Q: The target is a YCII-related domain-containing protein from Spirosomataceae, possibly one domain of it: MTQYAIIANDATDENALERRTAARTEHLENIKKLKASDNFIKAAAMLNDNGDMCGSIMLMQFEDRAAFDQYLASEAYVTQNVWGEIKVQEVKVAPI

The starting binder is a nanobody: EVQLLESGGGLVQPGGSLRLSCAASGRIFSTFTAAWFRQAPGKERELVSEIDKDGDTNYADSVKGRFTISRDNSKNTLYLQMNSLKPEDTAVYYCNAELKLVNSSLDYWGQGTLVTVSS

This is the structural model for those sequences.
């Protein structure tokens, strides 16, 4: 499998955190399915100076980039406009 | 898998109207930049119109005031209302959806629908 990092900043409008909160259940349910299919490695929420969630760091793995793109197009934080700027980087996760 | 399917093309007289539709198989038009492109025989594919996730629109100068892009996010459908059609609007029209990333993009295309404007 090929491994990918997502580094995504949430949108910067005043309602972005509310949208993240509303989308979080769907996001976590989809992660459970991805974990069961061995596509999910790890995730963390980014925090701002006030301790509020303001982005995501995710480590994922898929057969190829096309499979990753199918996941990303259906990601709850994409479809519900939680994330603004999204960076995707192929990575090699250390086996420790 | 994201799939885009255009419909509504056909033969129309100059000055006539058509409405194109593009149905998507996923919830993409609320977050992707949606666009119509066209390609006339022997010419390069050109942007006709686009609408971003915030509803901001752009139009090619050749279609401003005649064409209107819109979407219905509840039906996951993109539209192009084409009024005052001219023979130079004859082309295959393509639906496009793009999600820009920092250093790449997700980019989906339909198979096209033919619009012929002829007397």
């Amino acid at each position: 499998m090929t491994q990918y990092a997502i580094i995504a900043n949430d949108a910067t409008d005043e309602n972005a955190l509310e949208r993240r909160t509303a989308a979080r259940t769907e996001h976590l349910e989809n992660i459970k399915k991805l974990k069961a299919s061995d596509n999910f490695i790890k995730a963390a929420a980014m925090l701002n100076d006030n301790g509020d969630m303001c982005g995501s760091i995710m480590l994922m793995q898929f057969e190829d980039r096309a499979a990753f793109d199918q996941y990303l197009a259906s990601e709850a934080y994409v479809t519900q406009n939680v994330w603004g700027e999204i960076k995707v980087q192929e990575v090699k996760v250390a086996p420790i | 898998e994201v799939q885009l399917l255009e419909s509504g093309g056909g033969l129309v007289q100059p000055g006539g109207s058509l409405r194109l539709s593009c149905a998507a198989s996923g919830r993409i038009f609320s977050t992707f930049t949606a666009a119509w492109f066209r390609q006339a025989p022997g010419k390069e594919r050109e942007l006709v119109s686009e609408i971003d996730k915030d509803g901001d629109t752009n139009y090619a100068d050749s279609v401003k005031g005649r064409f209107t892009i819109s979407r219905d996010n509840s039906k996951n459908t993109l539209y192009l209302q084409m009024n005052s059609l001219k023979p130079e609007d004859t082309a295959v029209y393509y639906c496009n959806a793009e999600l820009k990333l920092v250093n790449s993009s997700l980019d989906y295309w339909g198979q096209g629908t033919l619009v012929t404007v002829s007397s």

Where do they meet?

A: With each chain numbered sequentially, the nanobody's CDR3 spans a helix and a strand of the target. Its Leu106 rests against target Asp69, Leu72 and Ala73, Leu101 against Leu72, Ile86 and Val88, and Val102 pairs backbones with Ile86. CDR1 reaches target Glu26, Ala73, Val78, Thr79 and Asn81. All structures and outcomes here are computed, with nothing measured.

Q: What happens in the first trial, with Ser30→Gly, Lys53→Arg and Leu106→Phe in the nanobody?

A: Predicted binding is improved, and this becomes the parent sequence. Lys53 only grazes target Asn81, whereas arginine hydrogen-bonds to it and to the Trp83 backbone. Gly30 and Phe106 keep their predecessors' partners, while binder Leu99 gains target Leu72 and Val78. No substitution can be credited alone.

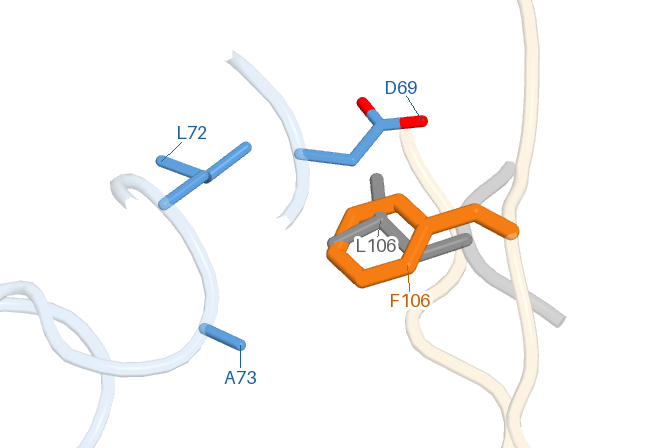
Leu106→Phe beside target Asp69, Leu72 and Ala73, with the old side chain gray, the new orange and the target blue. Dashes in these pictures mark polar contacts in a single prediction; only those that persist from model to model count as bonds in the text.

Q: And Thr31→Ser?

A: It outperforms the parent sequence in silico and is carried forward. Serine still touches target Val78 but lacks threonine's hydrogen bonds to Val78 and Asn81. The contacts do not explain the gain.

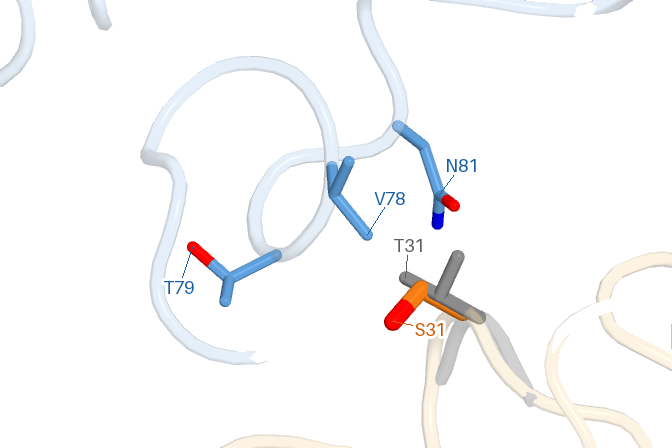
Thr31→Ser near target Val78, Thr79 and Asn81.

Q: What about Arg27→Tyr, Phe32→Trp and Leu99→Val?

A: Predicted binding is greatly reduced. Tyrosine cannot keep arginine's salt bridge to target Glu26, Trp32 leaves Ala73 for Gly84 and Ile86, and the shorter Val99 loses Leu72. Hydrogen bonds from binder Gly30 and Arg53 also disappear.

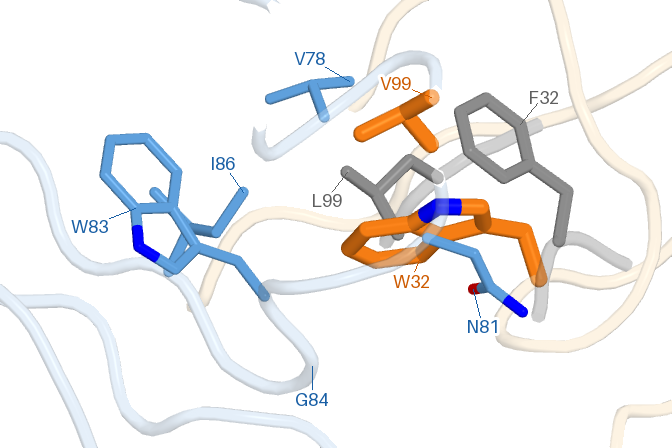
Phe32→Trp and Leu99→Val near target Val78, Gly84 and Ile86, with the old binder laid onto the new pose.

Q: How does Val102→Pro fare?

A: It is far inferior by the score, with no reliable placement on the target. Valine lies along target Glu85, Ile86 and Lys87, hydrogen-bonding backbone to backbone with Ile86. Proline has no amide hydrogen and restricts the backbone, which probably disrupts that pairing.

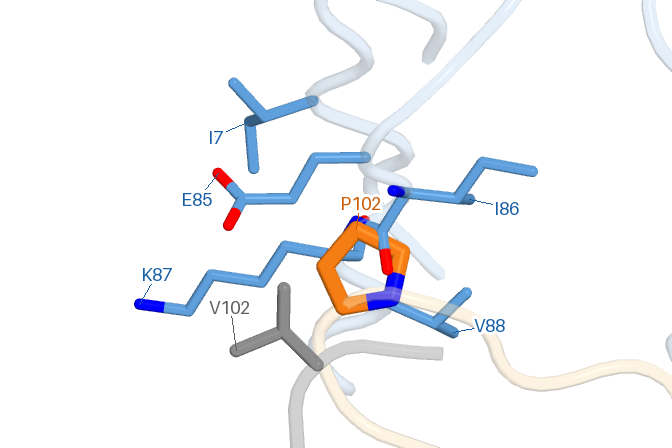
Val102→Pro laid onto the earlier pose, beside target Glu85, Ile86 and Lys87.

Q: And Arg53→Leu, Leu99→Tyr and Phe106→Asn?

A: The variant badly underperforms in silico, and its pose is uncertain. Leucine removes a positive charge near target Arg19, but its side chain cannot bond to the Trp83 backbone. Bulky Tyr99 and polar Asn106 may also fit poorly around target Leu72.

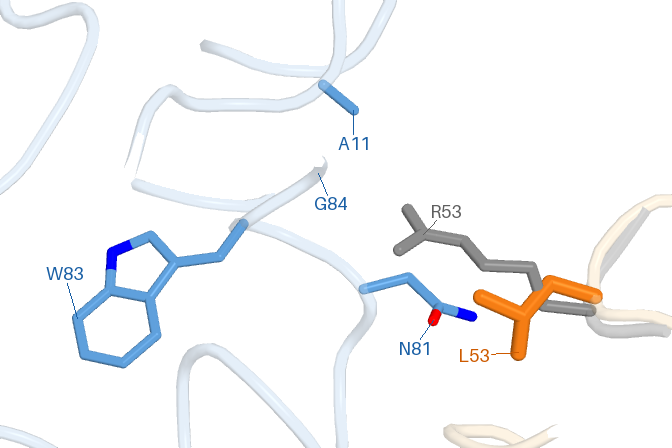
Arg53→Leu laid onto the earlier pose, near target Asn81 and Trp83.

Q: What follows from Asp52→Asn, Arg53→Lys and Val102→Glu?

A: Predicted binding is sharply reduced, without a trustworthy pose. Asp52 has no lasting target partner to lose. Lysine may miss arginine's bond to target Trp83, and Glu102 could be repelled by target Glu85, despite Lys87 nearby.

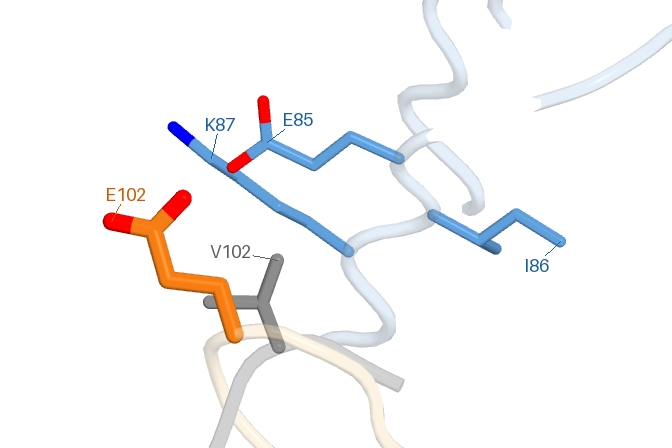
Val102→Glu with target Glu85, Ile86 and Lys87.

Q: How does Ser31→Gln compare?

A: It is inferior by the score. Glutamine keeps serine's contact with target Val78 and adds hydrogen bonds to Asn81 and the Trp83 backbone. Those additions do not explain the decline, though room may be limited here.

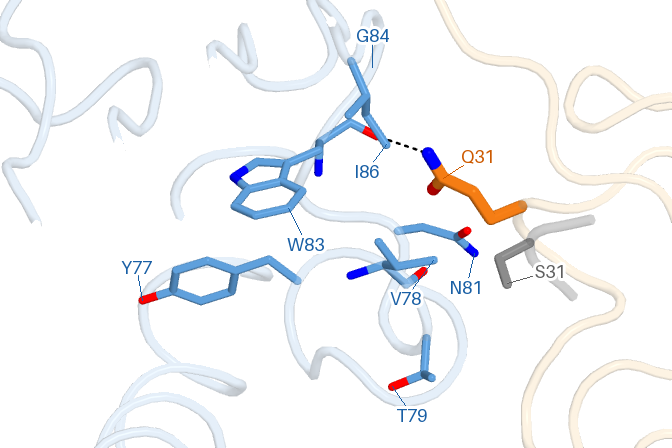
Ser31→Gln among target Val78, Asn81 and Trp83.

Q: And Phe106→Arg?

A: Predicted binding is much reduced. Arginine forms a salt bridge with target Asp69 but gives up phenylalanine's contacts with Leu72 and Ala73, and binder Leu101 loses Leu72 too. The charge pair apparently cannot replace that nonpolar cover.

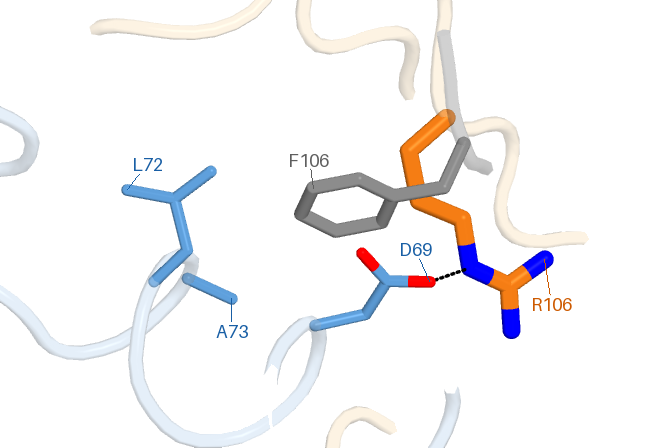
Phe106→Arg beside target Asp69, Leu72 and Ala73.

Q: What about Phe29→Val, Asp56→Ile and Phe106→Ile?

A: This variant is superior by the score and becomes the parent sequence. Positions 29 and 56 make no persistent target contact before or after. Ile106 keeps target Asp69 and Leu72 but loses Ala73. Binder Ser31 now touches target Thr79, while Val102 loses its packing against Ile86 but keeps the backbone bond. The source of the gain is unclear.

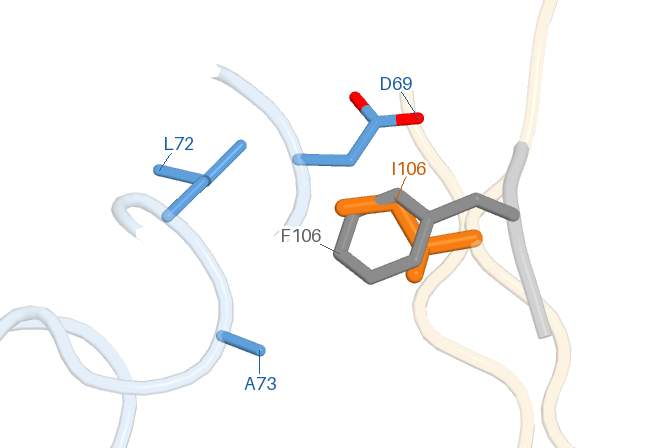
Phe106→Ile beside target Asp69, Leu72 and Ala73.

Q: What comes of Leu99→Ile, Val102→Leu and Ile106→Glu?

A: It falls far below the parent sequence in silico and cannot be placed with confidence. Leu99, by now touching target Leu72, Val78 and Ile86, changes shape, as does Val102 beside the strand. Glu106 would put an acid next to target Asp69, a plausible penalty.

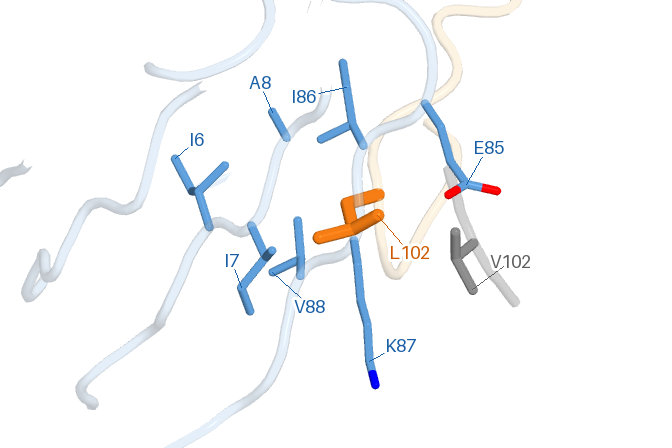
Val102→Leu laid onto the earlier pose, along target Glu85, Ile86 and Lys87.

Q: And Ser31→Val, Val102→Glu and Ile106→Phe?

A: Predicted binding is heavily reduced, and no dependable pose emerges. Phe106 features in earlier parent sequences, so suspicion falls more on the branched Val31 beside target Thr79 or on Glu102 beside target Glu85.

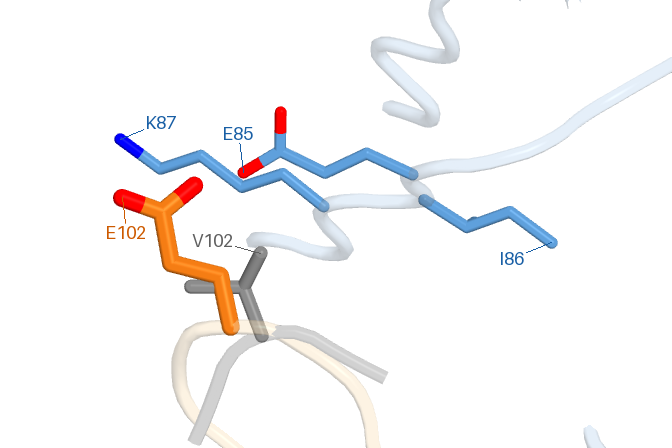
Val102→Glu shown against target Glu85, Ile86 and Lys87.

Q: What does Val102→Trp do?

A: It underperforms in silico. Tryptophan preserves valine's contacts with target Glu85 and Lys87 and the backbone bond to Ile86, and binder Leu101 gains target Val88. The contacts leave the drop unexplained, though compact, beta-branched valine generally suits a strand.

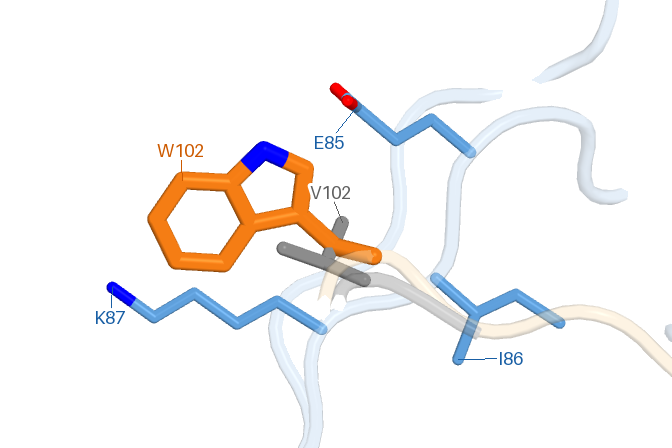
Val102→Trp along target Glu85, Ile86 and Lys87.

Q: And Ser31→Asn?

A: By the score, it is far inferior. Asparagine trades serine's contact with target Thr79 for hydrogen bonds to the Val78 and Trp83 backbones. Binder Gly30 switches its bond from target Asn81 to Thr79, suggesting that the larger residue displaces CDR1.

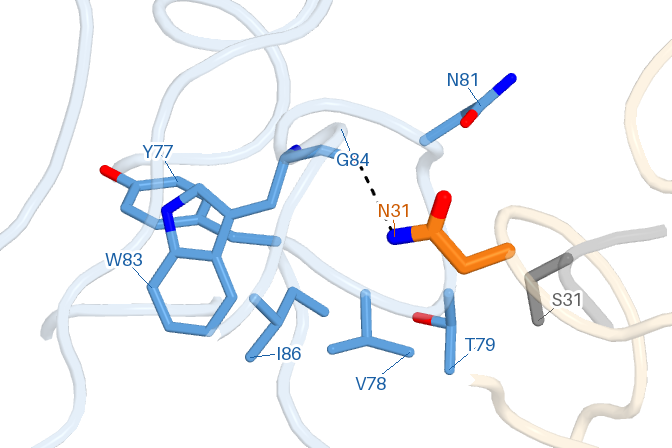
Ser31→Asn among target Val78, Thr79, Asn81 and Trp83.

Q: What if Ser31→Asn comes with Arg53→Ile and Val102→Leu?

A: Predicted binding is again greatly reduced. Asn31 bonds to target Thr79 and Asn81, and Leu102 keeps valine's partners, but Ile53 loses arginine's hold on Asn81 and Trp83. Binder Gly30 and Leu101 also lose target Asn81 and Leu72, respectively. Since Ser31→Asn alone causes a large drop, the other substitutions are hard to judge.

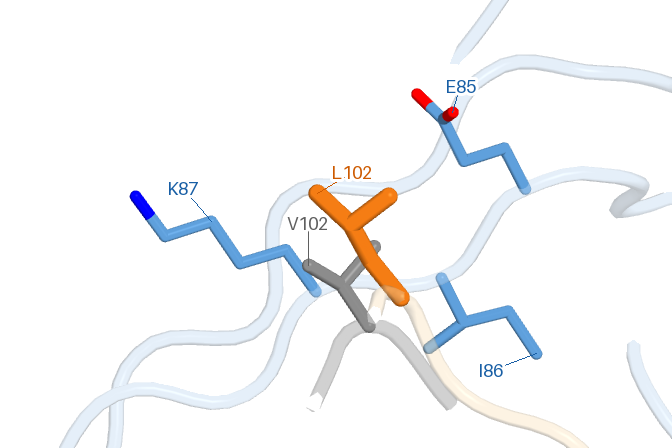
Val102→Leu beside target Glu85, Ile86 and Lys87.

Q: How about Gly30→Pro, Val102→His and Ile106→Val?

A: The combination underperforms by a wide margin in silico. Pro30 keeps the backbone bond to target Asn81, and His102 keeps the Ile86 pairing while adding a hydrogen bond to Glu85. The shorter Val106 holds Asp69 but loses Leu72, which may contribute.

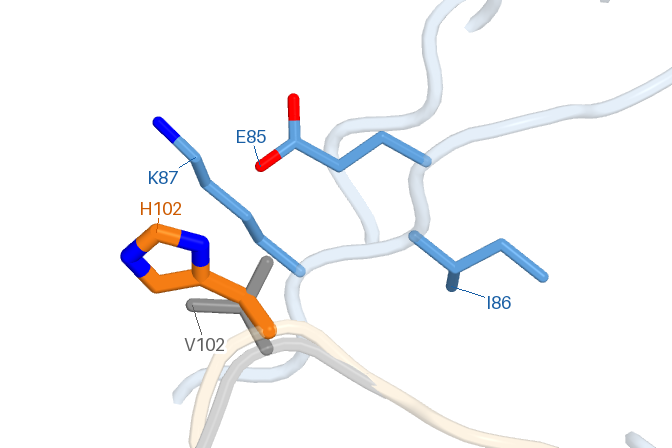
Val102→His beside target Glu85, Ile86 and Lys87.

Q: And Arg53→Lys, Leu99→Gly and Val102→Phe?

A: Predicted binding is severely reduced, with the pose unresolved. Glycine removes the side chain touching target Leu72, Val78 and Ile86, lysine may lose the Trp83 bond, and phenylalanine adds bulk beside the strand. Any of these could be responsible.

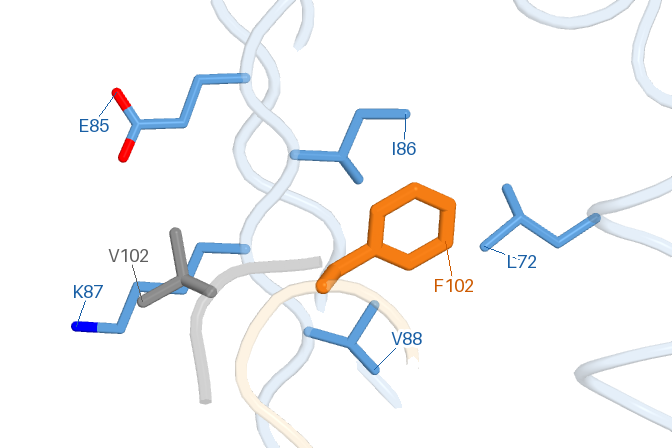
Val102→Phe near target Leu72, Glu85, Ile86 and Lys87.

Q: Which design comes out best?

A: The parent sequence from trial 9, which far outperforms the start in silico and has a confidently predicted interface. It carries Phe29→Val, Ser30→Gly, Thr31→Ser, Lys53→Arg, Asp56→Ile and Leu106→Ile.

Its sequence is: EVQLLESGGGLVQPGGSLRLSCAASGRIVGSFTAAWFRQAPGKERELVSEIDRDGITNYADSVKGRFTISRDNSKNTLYLQMNSLKPEDTAVYYCNAELKLVNSSIDYWGQGTLVTVSS

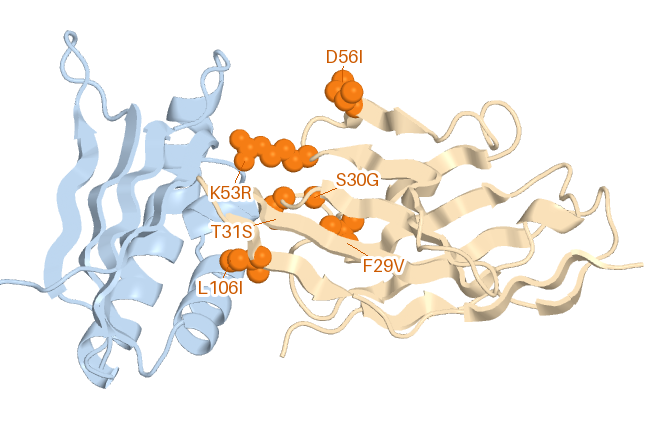
The final complex, with the target pale blue, the binder pale orange and side chains that differ from the start as orange spheres.

Q: What does this target want from a binder?

A: The predictions favor nonpolar cover around target Leu72, Val78 and Ile86, supplied by binder Leu99, Leu101 and isoleucine or phenylalanine at 106. They favor compact Val102, pairing backbones with target Ile86, and a small serine at binder position 31.

Around that core, the best design uses Arg27 against target Glu26, the Gly30 backbone against Asn81, Arg53 against the Trp83 backbone, Ser104 against Arg65, and Phe32 and Tyr108 against Ala73. None of these binder positions is tested alone.

The predictions disfavor proline or tryptophan at binder position 102, asparagine or glutamine at 31, and arginine at 106. Acids facing target Asp69 or Glu85 also look unfavorable, though only in combinations. An extra hydrogen bond or salt bridge does not guarantee better predicted binding, especially when it costs nonpolar contact.